# Side-chain edits in a minibinder against a DUF732 protein

The target was a DUF732 domain-containing protein from Mycobacteriaceae.

Target sequence: MTRTRRTVAVAMVAAGLSVFGSAAYAHADTTPDEKFTAAVTALGIPLAPNTDVPAVGHRVCDMLTAALKANAVNPVPAVRGVVTTLENTGMKREQAGGLVKASVAVYCPQHGRFVGR

Starting binder sequence: SEPERIIREMRRDLEEFRREMERLIREIRDEGGSREKVRNMLRSYMRQAREYIREVREAGLSPAEVRLKRRQMRRVLRNFVDFVKAFFMPQ

Predicted starting complex, target first:
């Protein structure tokens, strides 16, 4: 019966900076903008460098508000239209839906009932 | 007539929107086909807005009602412009 021992390779980080950043500066509270930005990052939505991510969320809310006003009788086409607009930027449908939900939850919660809560 | 004048104003608003979007498209960095994507969205918005104007014209609305429809259209178009700026254009 042959046993093979493998030496565990110890990766020595001798002089490099942490690729995870520093947790020593954890904030006492998370702002709405920080919560939204984290949600967008988790969705994996590609954004140009230096994008004002909270501004994108406010613009999604503005589009949804305007679409709902234009179709006061039935909100379903309004929500679908905003999701379709976001899909047309190149994100997946799941990402577009998640972006709408995150935008509403953080910036326009009065529309929560139209987006699945 | 007053409704017809407002309809002509709505058509001018739509053309102003088109021209503004064409200027923005030239300013967008063309990464990942971003210009083509925005141009496709513009074509879709233009088609939908033309249909909206046609429906408003044919509905027999009072001047006050047509003015409301113009305000609603202008807000939809403005919000799309502002979204494109926020999503596709660096600050």
């Amino acid at each position: 019966m042959t046993r093979t021992r493998r030496t565990v390779a110890v990766a020595m980080v001798a002089a490099g900076l942490s690729v995870f950043g520093s947790a020593a500066y954890a904030h006492a509270d998370t702002t709405p903008d920080e919560k939204f930005t984290a949600a967008v990052t988790a969705l994996g939505i590609p954004l140009a460098p230096n994008t004002d991510v909270p501004a994108v969320g406010h613009r999604v809310c503005d589009m949804l508000t305007a679409a709902l006003k234009a179709n006061a009788v039935n909100p379903v086409p309004a929500v679908r239209g905003v999701v379709t607009t976001l899909e047309n930027t190149g994100m997946k449908r799941e990402q577009a839906g998640g972006l709408v939900k995150a935008s509403v939850a953080v910036y326009c919660p009065q529309h929560g009932r139209f987006v699945g809560r | 007539s007053e409704p017809e004048r407002i309809i002509r104003e709505m058509r001018r608003d739509l053309e102003e929107f088109r021209r503004e979007m064409e200027r923005l498209i030239r300013e967008i960095r063309d990464e990942g086909g971003s210009r083509e994507k925005v141009r496709n969205m513009l074509r879709s918005y233009m088609r939908q807005a033309r249909e909206y104007i046609r429906e408003v014209r044919e509905a027999g609305l009072s001047p006050a009602e047509v003015r409301l429809k113009r305000r609603q259209m202008r807000r939809v178009l403005r919000n799309f412009v502002d979204f494109v700026k926020a999503f596709f254009m660096p600050q």

All structures and binding effects described here were predicted by computation, and none was measured in a laboratory.

## 1. Met41Ala

In the starting design, the first reference, Met41 of binder helix 2 lay against target Asn88 and Thr89. The binder with Met41Ala was predicted to be a far weaker hit than the reference. Alanine reached only Asn88, and binder Phe83 and Phe87 also lost touch with Thr89, so the long side chain probably supported the surrounding packing. New contacts from binder Tyr45 to target Thr85 and binder Pro90 to target Asn50 did not compensate.

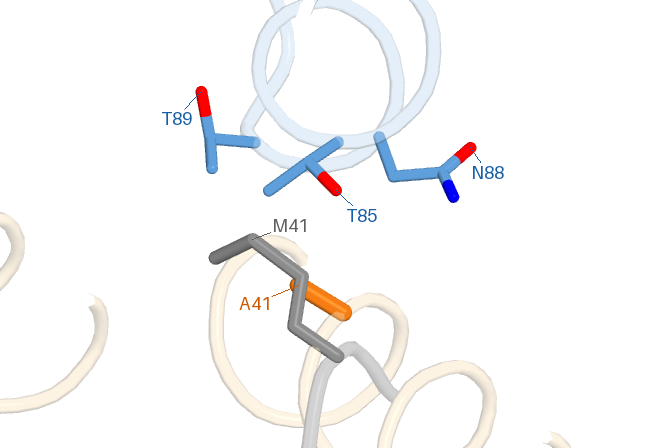
Met41Ala beside target Thr85, Asn88 and Thr89, with the old side chain gray, the new one orange and target residues blue. Throughout, dashed lines are the polar contacts of just the one model drawn; the text counts only contacts that most of the models share.

## 2. Phe83Tyr

Phe83, in binder helix 3, sat among target Arg59, Met63, Leu86 and Thr89. Modeling suggested that Phe83Tyr greatly loosened binding relative to the reference. The mutant could not be placed reliably on the target, perhaps because the added hydroxyl lacked room or a hydrogen-bond partner in this largely nonpolar site.

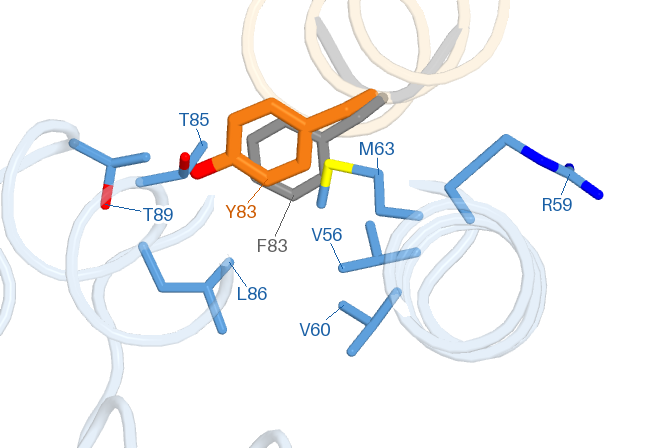
Phe83Tyr laid onto the earlier design's pose, among target Arg59, Met63, Leu86 and Thr89.

## 3. Asn79Gln and Phe83Arg

Binder Asn79 touched target Asp62 and Met63 and hydrogen-bonded to the Asp62 backbone, one helical turn from where Phe83 also met Met63. With Asn79Gln and Phe83Arg, the binder's predicted hold loosened sharply. No dependable complex emerged. A positive charge among nonpolar groups and beside target Arg59 was a plausible cause, although the edits were not separated.

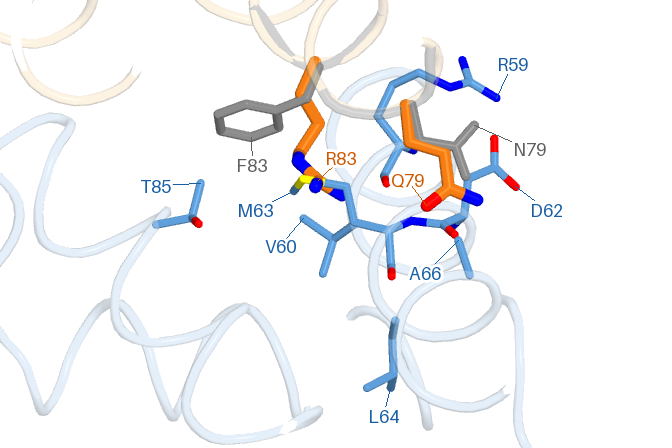
Asn79Gln and Phe83Arg overlaid on the earlier pose, near target Arg59, Asp62 and Met63.

## 4. Arg29Ser and Ala86Thr

Binder Arg29 lay in a loop without lasting target contact, while Ala86 rested on target Ala55 and Val56. The thing to know about Arg29Ser with Ala86Thr is that the pair greatly strengthened the predicted interaction, and this mutant became the reference. Thr86 kept alanine's contacts and also reached target Arg59, whereas Ser29 stayed unengaged. Fuller packing by threonine was the likelier explanation, but neither edit was tried alone.

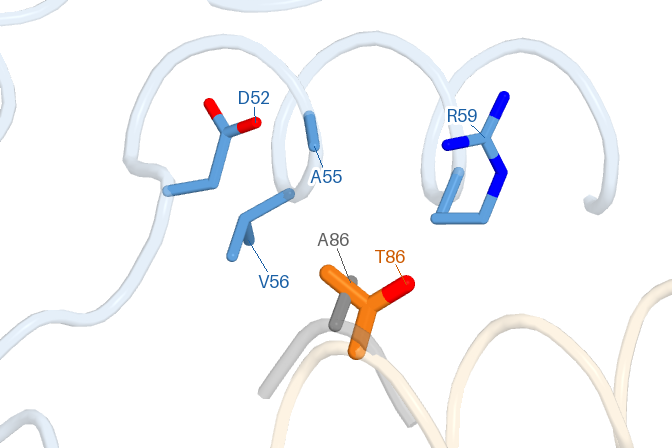
Ala86Thr beside target Asp52, Ala55, Val56 and Arg59.

## 5. Arg75Glu

Consider Arg75Glu, which replaced a helix 3 arginine lying against target Ala66 and close to target Lys69. Relative to the reference, predicted affinity was raised, and the edit was carried forward. Glu75 kept the Ala66 contact and formed a salt bridge with Lys69. The gain probably came from turning a repulsion between positive charges into an attraction.

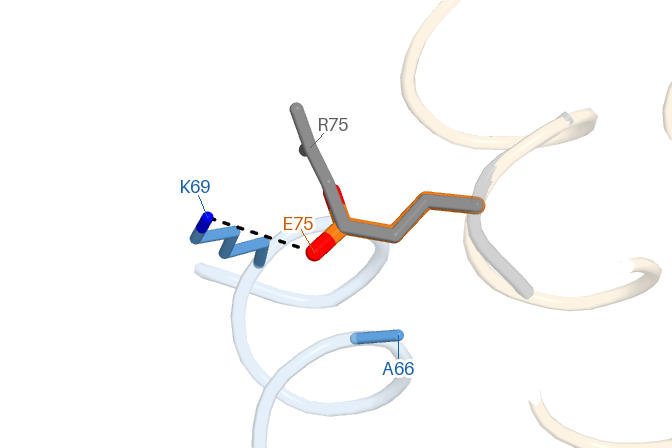
Arg75Glu beside target Ala66 and Lys69.

## 6. Met41His and Tyr45Phe

On binder helix 2, Met41 covered target Asn88 and Thr89, and Tyr45 hydrogen-bonded to target Thr85. The binder with Met41His and Tyr45Phe was a far weaker predicted hit than the reference, and its placement was uncertain. Phenylalanine lacked the bonding hydroxyl, and the rigid, polar histidine may have been a poor substitute for flexible methionine. Either could have contributed.

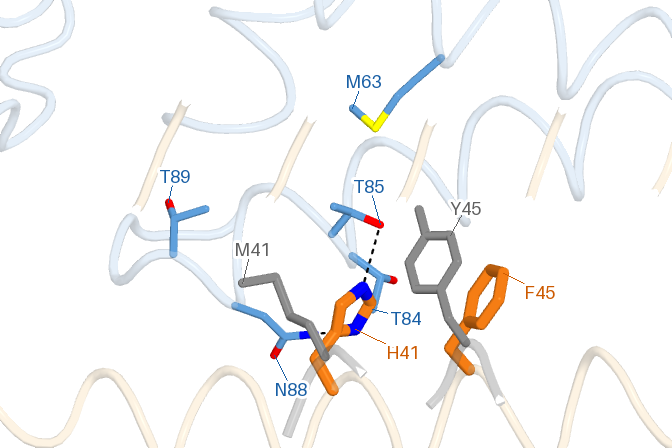
Met41His and Tyr45Phe near target Thr85, Asn88 and Thr89.

## 7. Phe80Tyr

Phe80 of binder helix 3 leaned on target Thr85. The modeled complex suggested that Phe80Tyr, versus the reference, loosened binding greatly. Tyrosine still met Thr85, but binder Lys37 and Met41 lost their contacts with target Thr89, including the hydrogen bond from Lys37 to its backbone. Accommodating the hydroxyl may have shifted the neighboring helix.

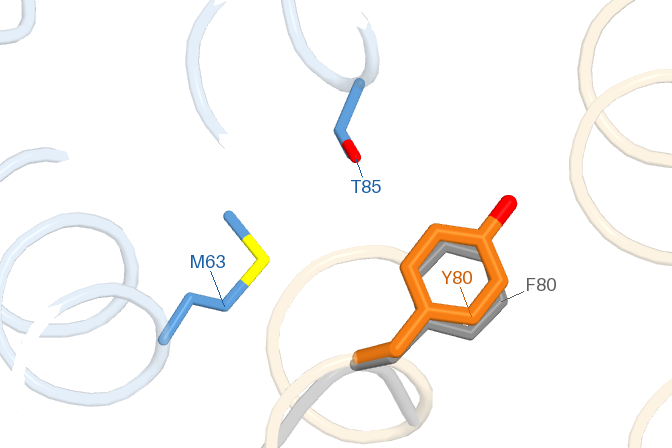
Phe80Tyr beside target Met63 and Thr85.

## 8. Tyr45Glu and Asn79Ala

Binder Tyr45 hydrogen-bonded to target Thr85, and binder Asn79 to the backbone of target Asp62. With Tyr45Glu and Asn79Ala, the binder's predicted hold tightened, and this mutant became the reference. Ala79 preserved the packing against target Asp62 and Met63, while Glu45 only grazed Thr85. Both hydrogen bonds disappeared, as did the one from binder Lys37 to target Thr89, so the contacts did not explain the gain. Alanine's greater preference for helices may have helped.

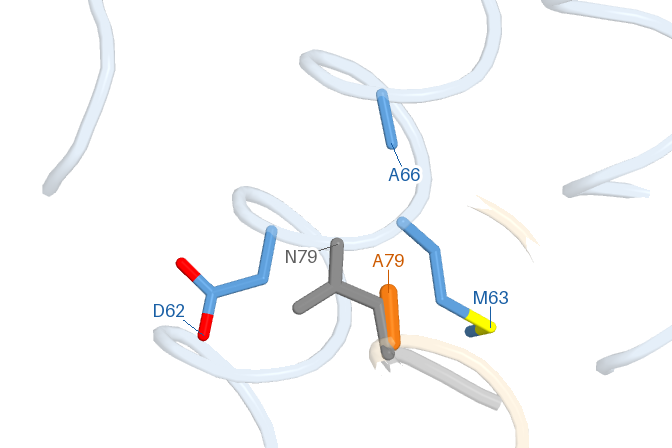
Asn79Ala beside target Asp62, Met63 and Ala66.

## 9. Phe88Leu

Phe88, late in binder helix 3, touched target Thr89. The thing to know about Phe88Leu is that it severely weakened the predicted interaction. Leucine made no lasting contact with the target, suggesting that nonpolar character was insufficient without the ring's reach.

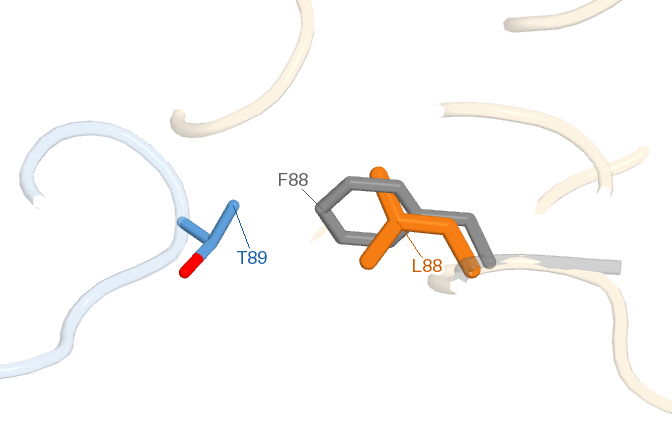
Phe88Leu beside target Thr89.

## 10. Glu75Ile

Consider Glu75Ile, an edit to the binder residue paired with target Lys69. Relative to the reference, computed affinity was greatly lowered, and no trustworthy binding arrangement was found. Isoleucine could not form the salt bridge, and its branching near the backbone may also have suited the helix less well.

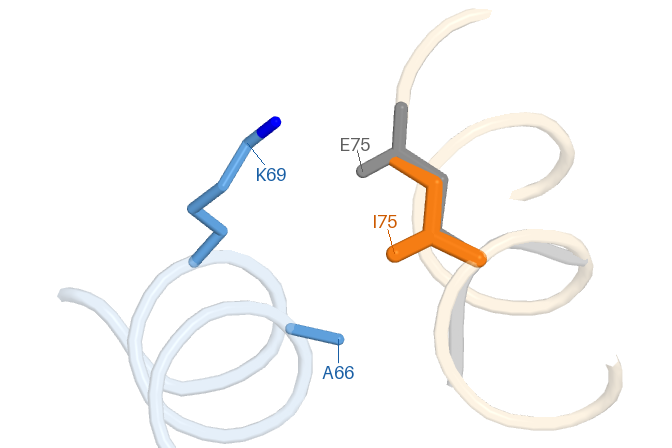
Glu75Ile overlaid on the earlier pose, near target Ala66 and Lys69.

## 11. Phe83Tyr in a later reference

Binder Phe83 now touched target Thr85 as well as Arg59, Met63, Leu86 and Thr89. The binder with Phe83Tyr was predicted to be a far weaker hit than the reference, and again could not be positioned with confidence. The repeated result suggested that the site itself disfavored the hydroxyl, despite improvements elsewhere.

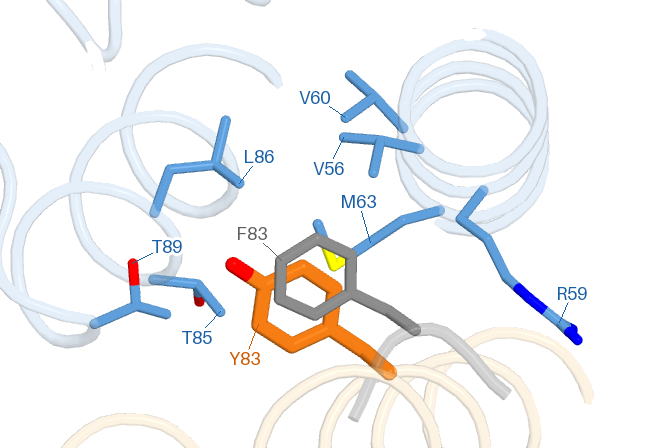
Phe83Tyr among target Arg59, Met63, Thr85, Leu86 and Thr89.

## 12. Glu75Arg and Thr86Asp

Binder Glu75 paired with target Lys69, and Thr86 lay on target Ala55, Val56 and Arg59. Modeling suggested that Glu75Arg with Thr86Asp bound much more loosely than the reference. The bound geometry was unresolved. Arginine presumably restored the earlier repulsion, and aspartate may have been costly to bury against Ala55 and Val56, even with Arg59 nearby.

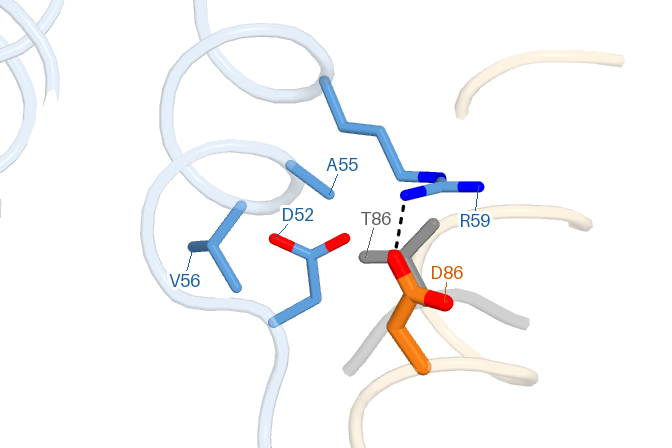
Thr86Asp beside target Asp52, Ala55, Val56 and Arg59.

## 13. Glu45Val and Phe83Trp

Binder Glu45 only brushed target Thr85, whereas Phe83 occupied the site around target Met63 and Leu86. With Glu45Val and Phe83Trp, the computed hold on the target loosened greatly, leaving no convincing complex. Tryptophan may have been too bulky, although a cost from valine in helix 2 could not be excluded.

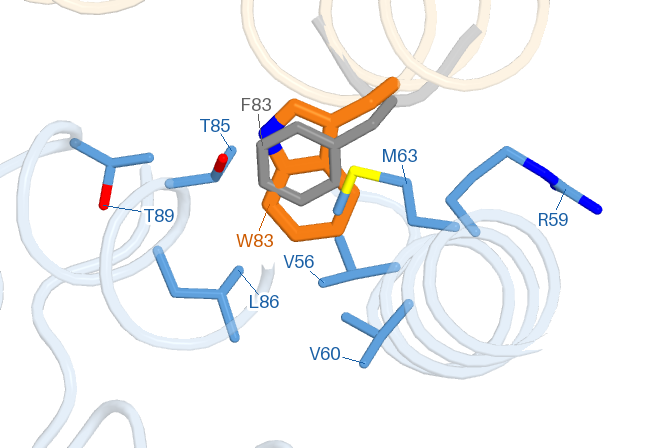
Phe83Trp overlaid on the earlier pose, among target Arg59, Met63, Leu86 and Thr89.

## 14. Ser29Glu and Phe87Tyr

Binder Ser29 had no regular partner on the target, while Phe87 nestled against target Leu47, Val56, Thr89 and Met91. The thing to know about Ser29Glu with Phe87Tyr is that it left the predicted interaction about the same, and the reference was retained. Glu29 remained unengaged and Tyr87 kept all the ring's contacts, so this site apparently had room for a hydroxyl.

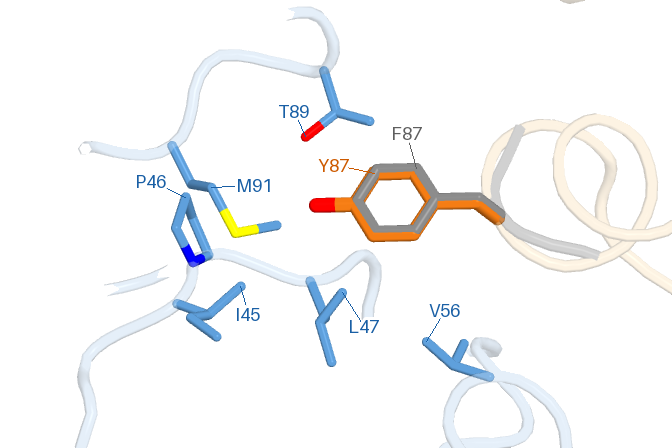
Phe87Tyr among target Leu47, Val56, Thr89 and Met91.

## 15. Met41His and Thr86Ala

Consider Met41His with Thr86Ala, which replaced the binder methionine on target Asn88 and Thr89 and the binder threonine on target Ala55, Val56 and Arg59. Predicted affinity fell far below that of the reference, and the new contacts could not be established. Packing was probably lost at both sites, since every replacement of Met41 had fared poorly and Ala86 had earlier fallen short of Arg59.

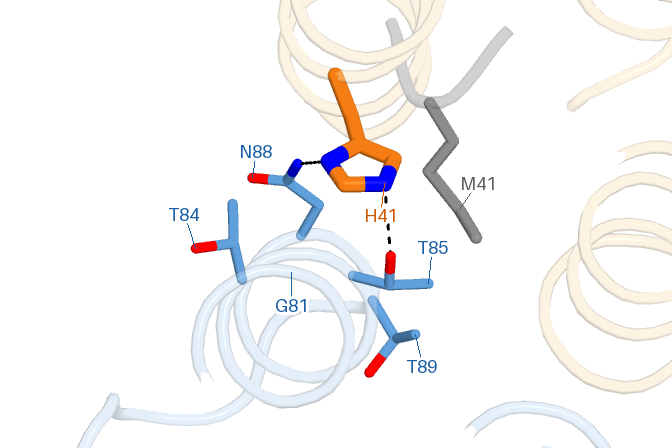
Met41His near target Thr85, Asn88 and Thr89.

## 16. Glu75Lys and Phe87Tyr

Binder Glu75 formed the salt bridge to target Lys69, and Phe87 contacted target Leu47, Val56, Thr89 and Met91. The binder with Glu75Lys and Phe87Tyr was a far weaker predicted hit than the reference, with no well-defined position on the target. Because Tyr87 had been tolerated in mutant 14, the likelier cause was a lysine facing the like charge of Lys69.

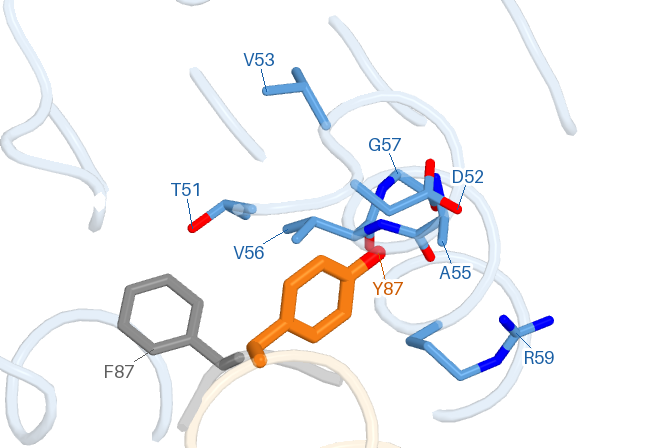
Phe87Tyr overlaid on the earlier pose, near target Asp52, Ala55, Val56 and Arg59.

## 17. Phe83Val

The ring of binder Phe83 spanned target Arg59 and Met63 on one side and Thr85, Leu86 and Thr89 on the other. Modeling suggested that Phe83Val, versus the reference, loosened binding sharply. No reliable complex was obtained. Valine, though nonpolar, was probably too short to bridge these surfaces.

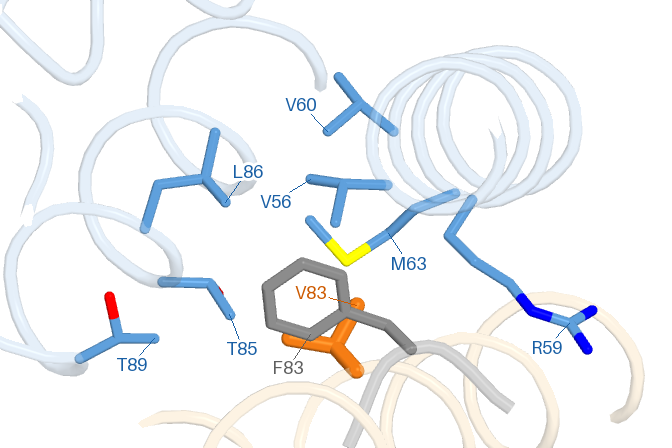
Phe83Val among target Arg59, Met63, Thr85, Leu86 and Thr89.

## 18. Phe83Leu and Phe88Thr

Binder Phe83 and Phe88 both touched target Thr89, with Phe83 also meeting target Arg59, Met63, Thr85 and Leu86. With Phe83Leu and Phe88Thr, the predicted hold became much looser. Leu83 retained only Arg59, and Thr88 had no persistent contact. Binder Phe80 gained target Met63 and binder Phe87 gained target Leu86, but this apparently could not make up for the missing rings.

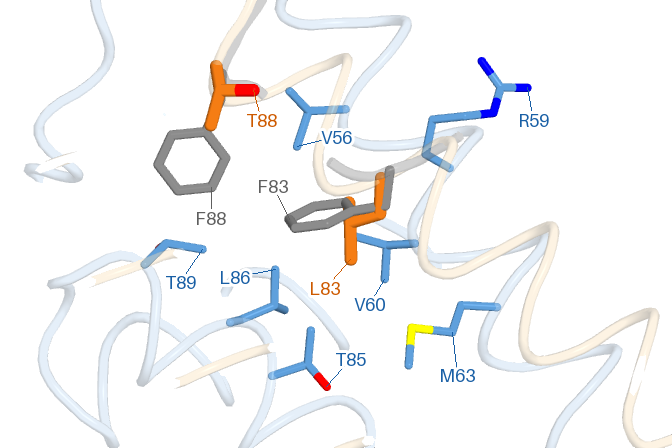
Phe83Leu and Phe88Thr near target Arg59, Met63, Leu86 and Thr89.

## 19. Tyr52Phe and Glu75Lys

Tyr52 of binder helix 2 skimmed target Ala70, while Glu75 paired with target Lys69. The thing to know about Tyr52Phe with Glu75Lys is that it greatly weakened the predicted interaction and left the binding mode uncertain. Charge reversal opposite Lys69 was again the probable cause, though the effect of Tyr52Phe alone remained unknown.

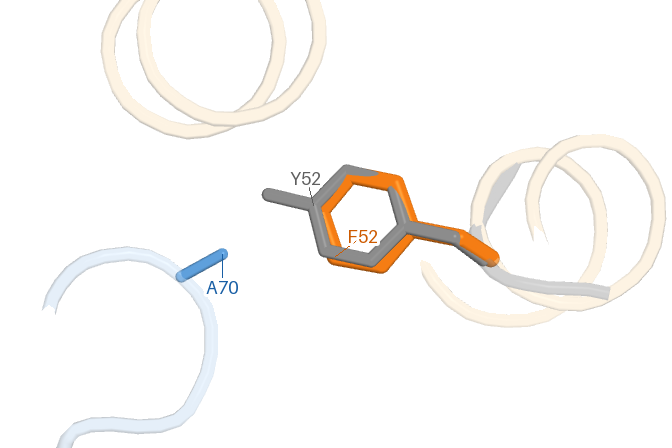
Tyr52Phe overlaid on the earlier pose, beside target Ala70.

## The final design and the target's preferences

The best design was mutant 8, which carried Arg29Ser, Tyr45Glu, Arg75Glu, Asn79Ala and Ala86Thr. It was predicted to bind far better than the starting design, and its interface was modeled with confidence.

Final binder sequence: SEPERIIREMRRDLEEFRREMERLIREISDEGGSREKVRNMLRSEMRQAREYIREVREAGLSPAEVRLKRRQMREVLRAFVDFVKTFFMPQ

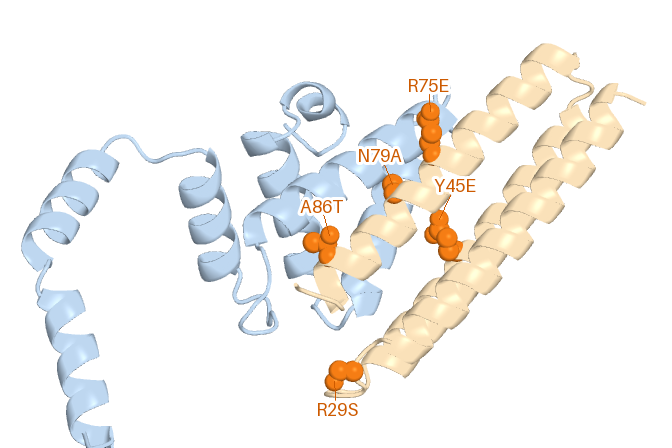
The final complex, with the target pale blue, the binder pale orange and the side chains that differ from the start as orange spheres.

The predictions favored an aromatic face on binder helix 3, centered on Phe83 between the target helices bearing Met63 and Leu86. Every mutant with a smaller, larger or more polar residue there fared far worse. Phenylalanine was also preferred at binder position 80, against target Thr85, and at position 88, against target Thr89. Position 87, on the patch around target Leu47, Val56 and Met91, accepted phenylalanine or tyrosine. From helix 2, methionine was favored at position 41, over target Asn88 and Thr89.

Around this core, the predictions favored glutamate at binder position 75, opposite target Lys69. Threonine at 86 and alanine at 79 also belonged to improved designs, although each arrived with a second edit. In the final model, binder Lys37 touched target Thr89, Gln72 hydrogen-bonded to the backbone of target Lys69, Val76 rested on target Ala66 and Pro90 on target Asn50, but these binder positions were never varied.

The original hydrogen bonds from binder positions 45 and 79 appeared dispensable. The changes to avoid, according to the predictions, were replacing Met41, shrinking the rings at 83 or 88, adding a hydroxyl at 80 or 83, and placing a positive or nonpolar side chain opposite target Lys69.